# Substitutions in a minibinder against xylose isomerase

The target was xylose isomerase: MSTTQSDGIEATLSGCRPAEIDPIVVDAADLESTAPEHLRDLKAEFAARGYQPATLSVSGRFDGGDTLATQREADRLREFVRAASFLGAGRIEVRLDEVADRDAAEPALSALAERARREGVELVRVDDGSAAA

The starting binder had the sequence: GRRLKRFYDLSFQGEPSSDGWIRTVVYLDEFEVDEEEESEEDERRLYSQPLAIFEVPKELYPDFVRLAEELAEELNRQ

Predicted structure:
């Protein structure tokens, strides 16, 4: 990286400033409720303590290859996409465990990602790396 | 055995904050790829973590996002 001037980089850095708010990950398993009023209150409580829920993290299980099971899981995850929106998170992280049937999950996750975008939420998938061992 | 390589990327999510400013969350993503595969579809995201929040002037937001590509390239050169 060059330490001498830049044209755009120094101008960009000079114009930006760190916020006085720390981003955090909220685990969906820790939510007491997904009611919109509860989530907005929780967002406000985090903000009062200097935190921003930046990511809602949720486990996804697609281990059956069964169309019905896949649809039920997609429906469950869709509810958390809405939760992320109410919480003010710009990203929902779907953690796929090591038994996930990725071929069966791909269409459901793509559709879910499209829905998330309409809610202002980016869906990202996080794979368990243990299968590489 | 397979040869697996890890690489990093920086990504951003922004929302309007106050007049003319965008509150931007910076995320660090870690990926794993099989060096013998030819497709991006073989990339697996192992981790995604929010790192920091910046207030970015709206007119500079595209430049700020482009900075992520430069920083990610530097991270991966190590």
């Amino acid at each position: 990286m060059s330490t001498t001037q830049s044209d755009g980089i120094e101008a960009t850095l000079s114009g930006c400033r760190p916020a006085e708010i720390d981003p955090i990950v909220v685990d969906a398993a820790d939510l007491e409720s997904t009611a919109p009023e509860h989530l907005r209150d929780l967002k406000a409580e985090f903000a009062a303590r200097g935190y921003q829920p930046a990511t809602l993290s949720v486990s996804g299980r697609f281990d059956g290859g069964d169309t019905l099971a896949t649809q039920r899981e997609a429906d469950r995850l869709r509810e958390f996409v809405r939760a992320a929106s109410f919480l003010g998170a710009g990203r929902i992280e779907v953690r796929l465990d090591e038994v996930a049937d990725r071929d069966a999950a791909e269409p459901a996750l793509s559709a879910l990602a499209e829905r998330a975008r309409r809610e202002g939420v980016e869906l990202v998938r996080v794979d368990d790396g243990s299968a590489a061992a | 055995g397979r040869r697996l390589k890890r690489f990093y990327d920086l990504s951003f999510q922004g929302e309007p904050s106050s007049d003319g400013w965008i509150r931007t969350v910076v995320y660090l993503d870690e990926f794993e790829v099989d060096e013998e595969e030819e497709s991006e579809e073989d990339e697996r995201r192992l981790y995604s973590q929010p790192l920091a929040i910046f207030e970015v002037p709206k007119e500079l937001y595209p430049d700020f996002v482009r900075l992520a590509e430069e920083l990610a390239e530097e991270l991966n050169r190590q």

All structures and outcomes below were computed, and none was measured in an assay.

## L4M+S48F

Binder S48, in strand 3, hydrogen-bonded to target R91, while L4, in strand 1, made no lasting contact. In simulations of the complex, the mutant was predicted to bind far less favorably than the starting design, which remained the working design. The mutant could not be placed reliably. Phenylalanine lacks serine's hydroxyl and may also have been too bulky.

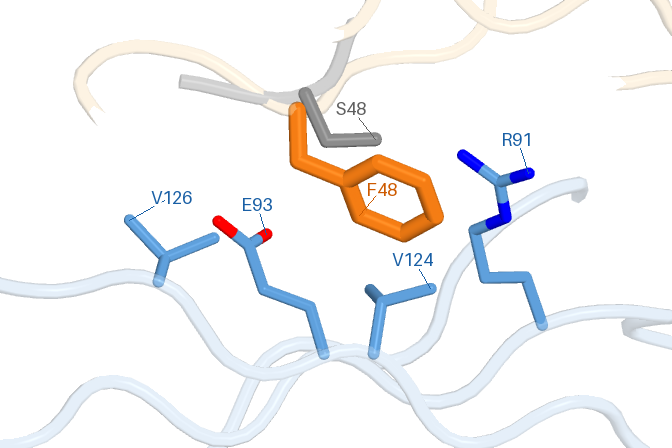
S48F overlaid on the earlier pose near R91, E93, V124 and V126, with the old side chain gray, the new one orange and target residues blue. These views use one predicted model apiece and draw its polar contacts as dashes; the text goes by what most predictions agree on, which may be fewer bonds.

## R45E+I53E

In binder strand 3, R45 lay along target V124–V126 and bonded to the R125 and D127 backbones. I53 paired backbones with target A19 and contacted A19, I21, P23 and Q52. The mutant was predicted to bind far less tightly than the working design. No dependable pose emerged, perhaps because both carboxylates faced largely nonpolar surfaces.

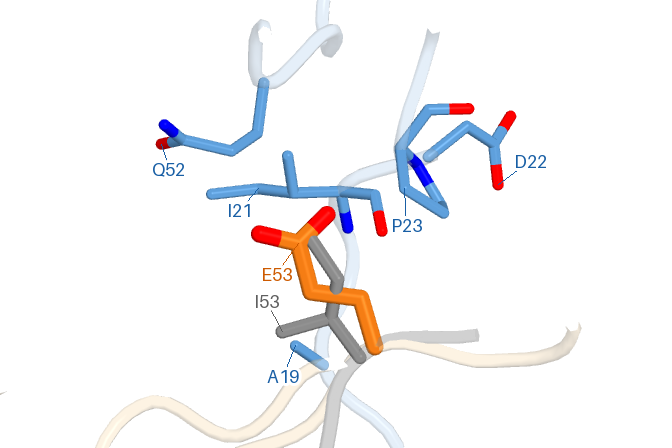
I53E overlaid on the earlier pose near target A19, I21, P23 and Q52.

## W21Q+S48W

Binder W21, in strand 2, rested on target R17, and S48 bonded to target R91. Replacing both produced much looser predicted binding. Q21 lost its contact, W48 met target T55 instead, and binder V25 and R45 also lost interactions, suggesting that the indole disturbed the surrounding fit.

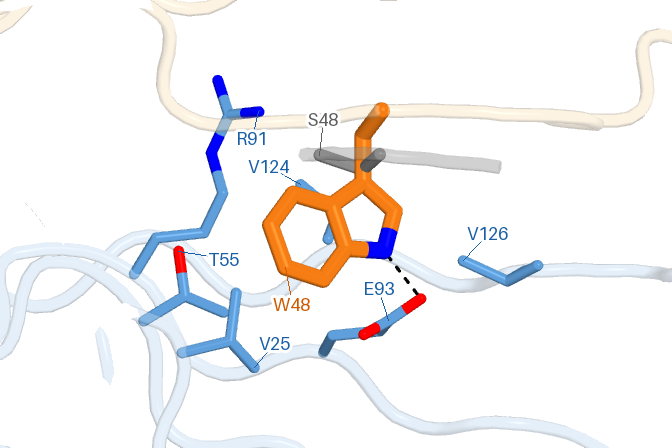
S48W near target T55, R91 and E93.

## E32M+F54M

Binder F54, in strand 3, touched target loop residue P18; E32, in strand 2, had no stable partner. In the modelled complex, the mutant was expected to bind about as favorably as the working design, and it was not kept. M54 spanned target C16–P18, while binder F64 lost C16. A flexible hydrophobic chain apparently could stand in for the ring.

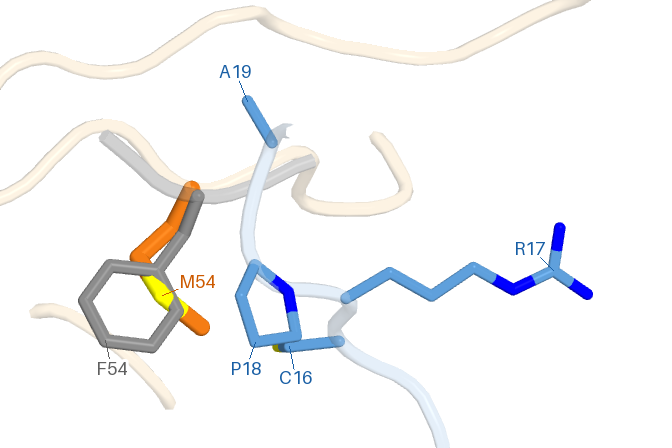
F54M beside target C16–A19.

## E15T+F54W+P62E

Of these binder residues, only F54 held a steady contact, with target P18; E15 lay in strand 1 and P62 in the helix. The mutant was predicted to bind more tightly and became the working design. W54 covered target L13, C16, R17 and P18, although binder D63 loosened from target T12. The broader ring was the likeliest contributor, since T15 and E62 gained no partners.

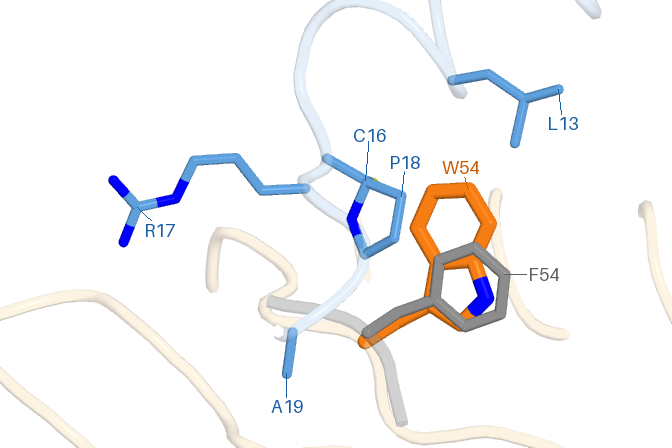
F54W beside target L13 and C16–A19.

## S11R+R44A+E55F

Binder S11, in strand 1, hydrogen-bonded to target R91. In strand 3, R44 formed a salt bridge with target D127, and E55 paired backbones with target R17. The substitutions produced much looser predicted binding, without a reliable pose. Repulsion between R11 and target R91, or the missing salt bridge, may have contributed.

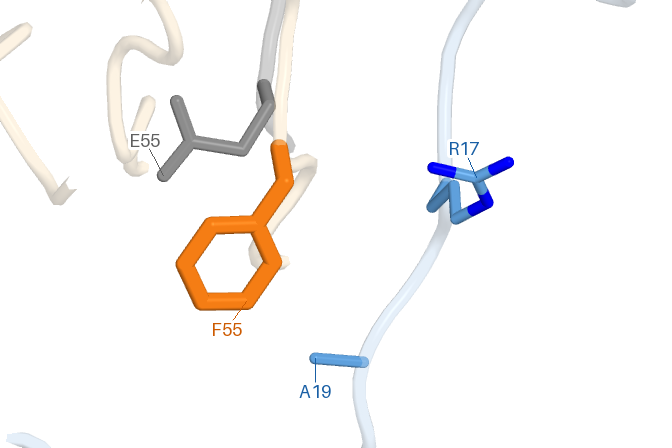
E55F with target R17 and A19.

## W54S+D63H

Binder W54 covered target L13 and C16–P18, while helical D63 grazed target T12. In simulations, the mutant was predicted to bind less favorably than the working design. S54 only brushed target R17 and A19, and H63 remained marginal. Serine was probably too small to cover the loop.

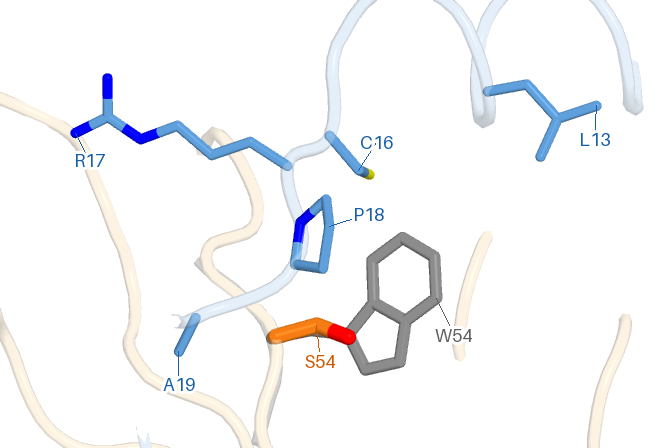
W54S beside target L13 and C16–A19.

## Q13T+W54D

Binder Q13, in strand 1, contacted target G90 and hydrogen-bonded to E122; W54 lay across the target loop. The mutant was predicted to bind less tightly. T13 kept G90 but lost E122, and D54 scarcely reached the loop, again suggesting that a small polar residue could not replace the indole.

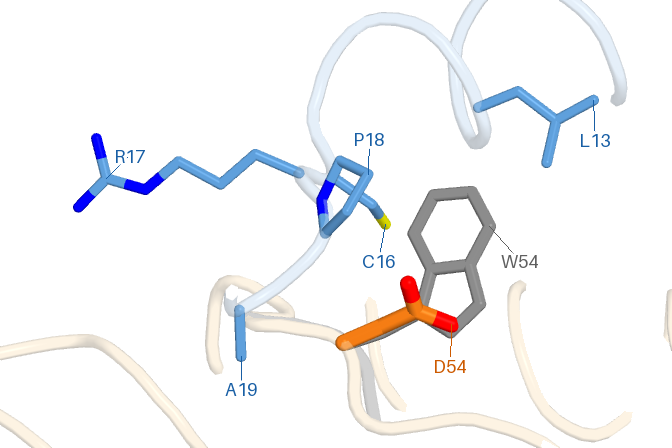
W54D beside target L13 and C16–A19.

## R45I+Y47F

Binder R45 lay against target V124 and V126 and bonded to the R125 and D127 backbones; nearby Y47 skimmed V126. The pair produced looser predicted binding. I45 kept only V126 and the D127 pairing, and F47 had no lasting contact. Binder Q13 gained backbone bonds elsewhere, but these apparently did not compensate for losing arginine's reach.

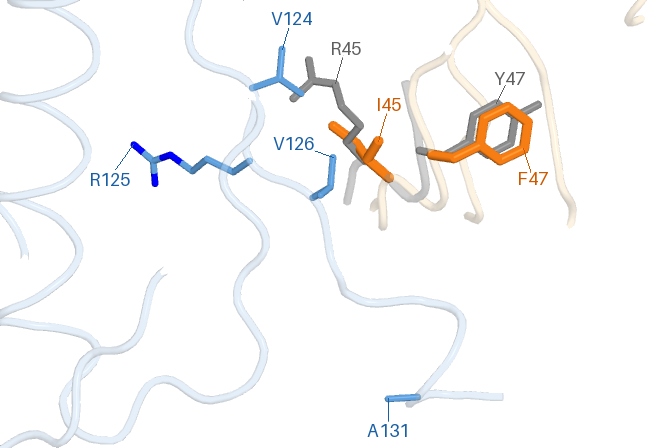
R45I+Y47F near target V124–V126 and A131.

## R6A+E55I

Binder E55 paired backbones with target R17, while R6, in strand 1, had no steady partner. In the modelled complex, the mutant was expected to bind about as favorably as the working design, and it was not kept. I55 preserved the pairing and packed against target R17 and A19, while binder W21 lost R17. The backbone bond evidently did not require glutamate.

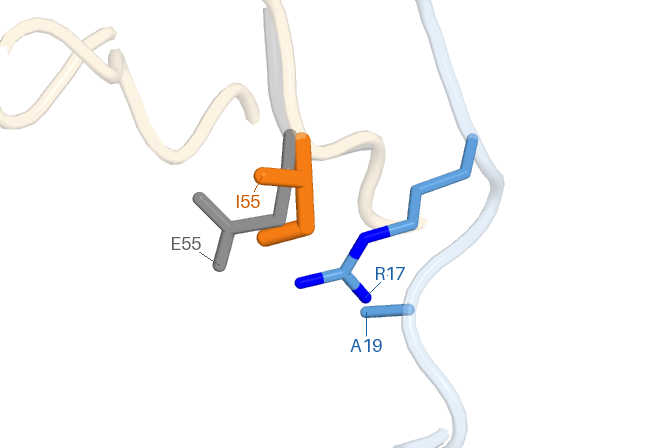
E55I with target R17 and A19.

## R23K+I53P

Binder R23, in strand 2, hydrogen-bonded to target Q52, which I53 touched along with A19, I21 and P23. The mutant was predicted to bind far less tightly. K23 kept its bond and P53 kept the A19 pairing, but P53 lost Q52. Binder E55 gained a salt bridge to target R17. These modest changes hardly explained the decline, though proline may have strained the strand.

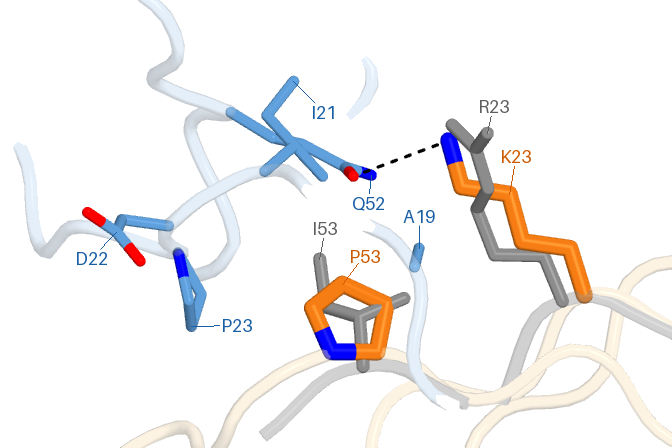
R23K+I53P near target A19, I21, P23 and Q52.

## S11D+S48W

Both binder serines hydrogen-bonded to target R91. Replacing them produced looser predicted binding. D11 formed a salt bridge with R91 but sat near the like-charged target E122. W48 moved onto target V124 and V126, while binder R45 lost V124 and its R125 bond, suggesting that the indole crowded it out.

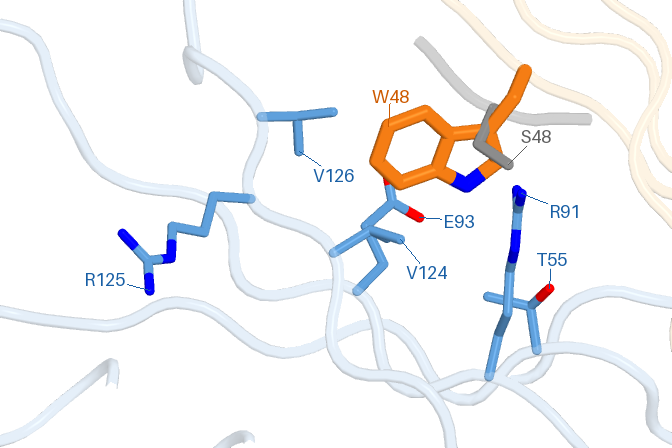
S48W near target R91, E93 and V124–V126.

## Q13N+G14P

Binder Q13 touched target G90 and bonded to E122; its neighbor G14 had no stable contact. In simulations, the mutant was predicted to bind more favorably, and it became the working design. The shorter N13 exchanged the E122 bond for one to the G90 backbone. P14 gained no partner but may have stiffened the chain.

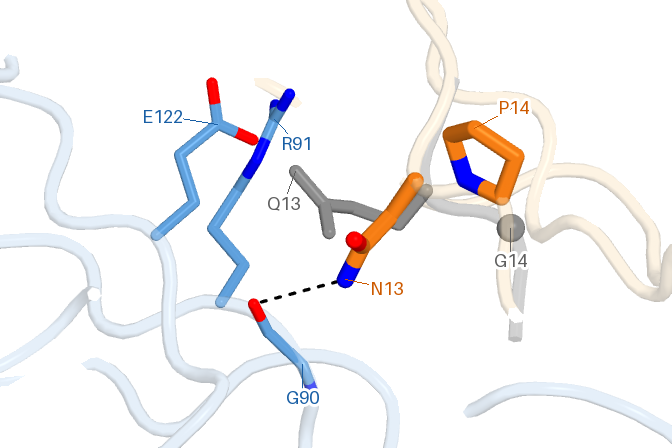
Q13N+G14P near target G90, R91 and E122.

## D29Y+R45Q

Binder D29, in strand 2, formed a salt bridge with target R91, and R45 engaged the target's V124–D127 strand. The mutant was predicted to bind less tightly. Y29 offered R91 only a hydrogen bond, Q45 merely skimmed the strand, and binder R44 lost target D127. Either the lost charge pair or the loosened strand could have been responsible.

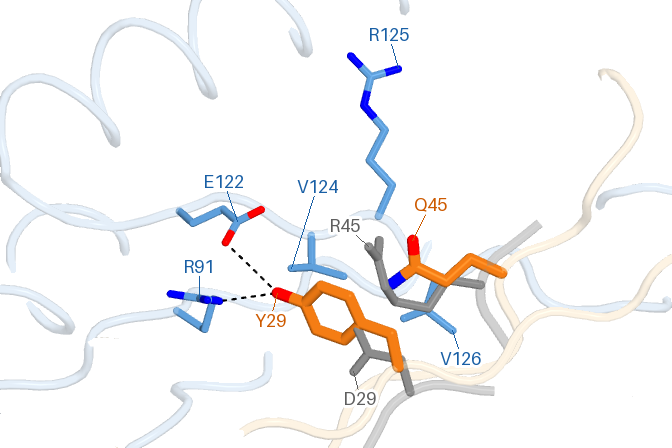
D29Y+R45Q near target R91, E122 and V124–V126.

## P50L+I53V

In binder strand 3, P50 sat against target P23, V25 and A54, and I53 against A19, I21, P23 and Q52. The substitutions produced much looser predicted binding. L50 added target I24, while V53 lost Q52, as P53 had. The contacts explained little of so large a drop; this patch may have demanded an exact shape.

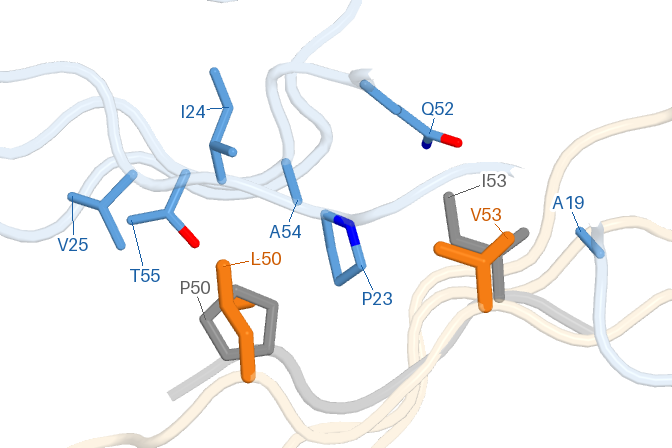
P50L+I53V near target A19, P23–V25, Q52 and A54.

## N13Q+E43R+S48T

Binder N13 bonded to the target G90 backbone and S48 to target R91; loop residue E43 had no lasting partner. In the modelled complex, the mutant was expected to bind about as favorably as the working design, and it was not kept. Q13 regained target E122, R43 found no partner, and T48 retained R91 while touching target E93. A small hydroxyl residue seemed sufficient at 48. With P14 retained, the result also hinted that N13 alone had not driven the earlier gain.

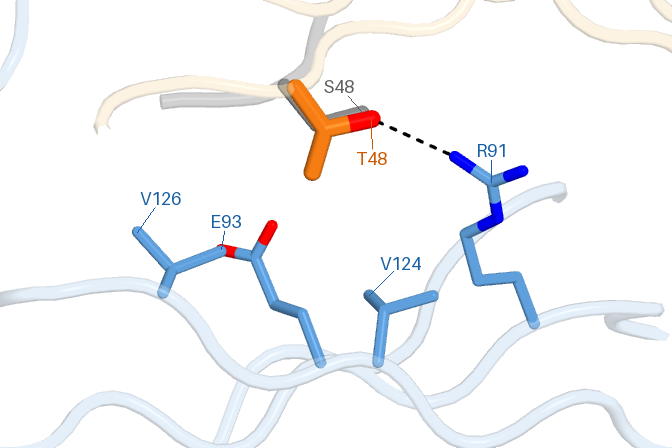
S48T near target R91, E93, V124 and V126.

## R45K+W54Y+V56I

In binder strand 3, R45 engaged target V124–D127, W54 covered C16–P18, and V56 touched C16. The mutant was predicted to bind less tightly. I56 kept C16, but Y54 lost it, and K45 retained only V126 and the D127 pairing. Positive charge and aromaticity alone apparently did not reproduce the reach of arginine and tryptophan.

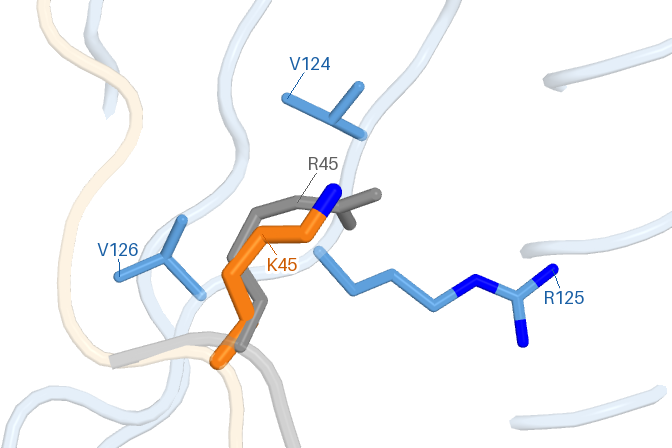
R45K beside target V124–V126.

## D9K+D29E

Binder D29 formed a salt bridge with target R91, while D9, in strand 1, had no steady contact. The pair produced tighter predicted binding and was carried forward. E29 kept the bridge and K9 gained no partner. Binder R44 lost both its salt bridge to target D127 and its closeness to the like-charged R102. Glutamate's length may have eased the approach to R91, but the contacts did not settle the cause.

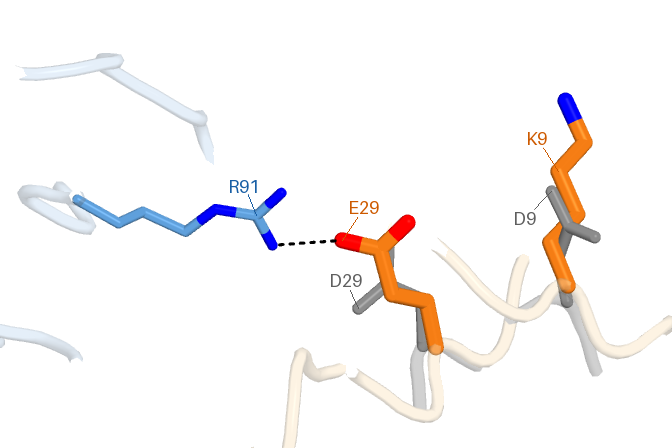
D9K+D29E near target R91.

## The resulting design

The best design carried D9K+Q13N+G14P+E15T+D29E+F54W+P62E. It was predicted to bind far more favorably than the starting design, with a confidently modelled interface.

Its sequence was: GRRLKRFYKLSFNPTPSSDGWIRTVVYLEEFEVDEEEESEEDERRLYSQPLAIWEVPKELYEDFVRLAEELAEELNRQ

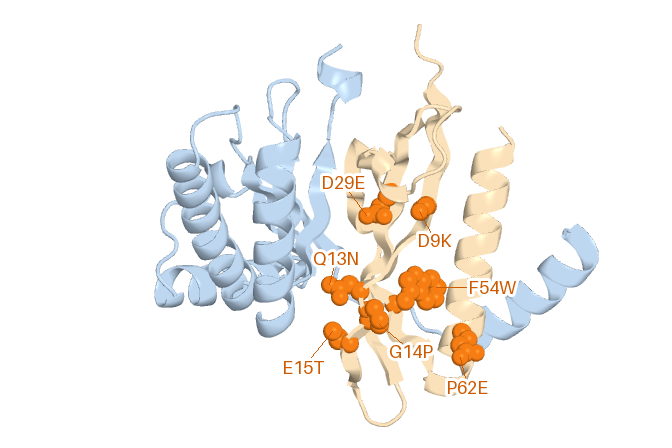
The final complex, with the target pale blue, the binder pale orange and side chains differing from the start as orange spheres.

## What the predictions favored

Because substitutions were always combined, these preferences remain inferences. Binder strand 3 carried much of the interface. The predictions favored arginine at 45 along target V124–D127, proline at 50 and isoleucine at 53 around target P23, and tryptophan at 54 across L13 and C16–P18. Position 55 paired backbones with target R17 and tolerated isoleucine.

Around target R91, they favored serine at binder 11, serine or threonine at 48, and an acid at 29, with glutamate in the best design. Either asparagine or glutamine suited 13, beside P14. Binder W21, V25 and Y27 supported the interface from strand 2, while V56, P57, L60 and L67 supplied nonpolar contacts to the target's I9–C16 region; most of these were never varied.

The predictions argued against aromatic residues at 48, charged residues at 11, small polar residues at 54, and replacing R45 or I53, even conservatively.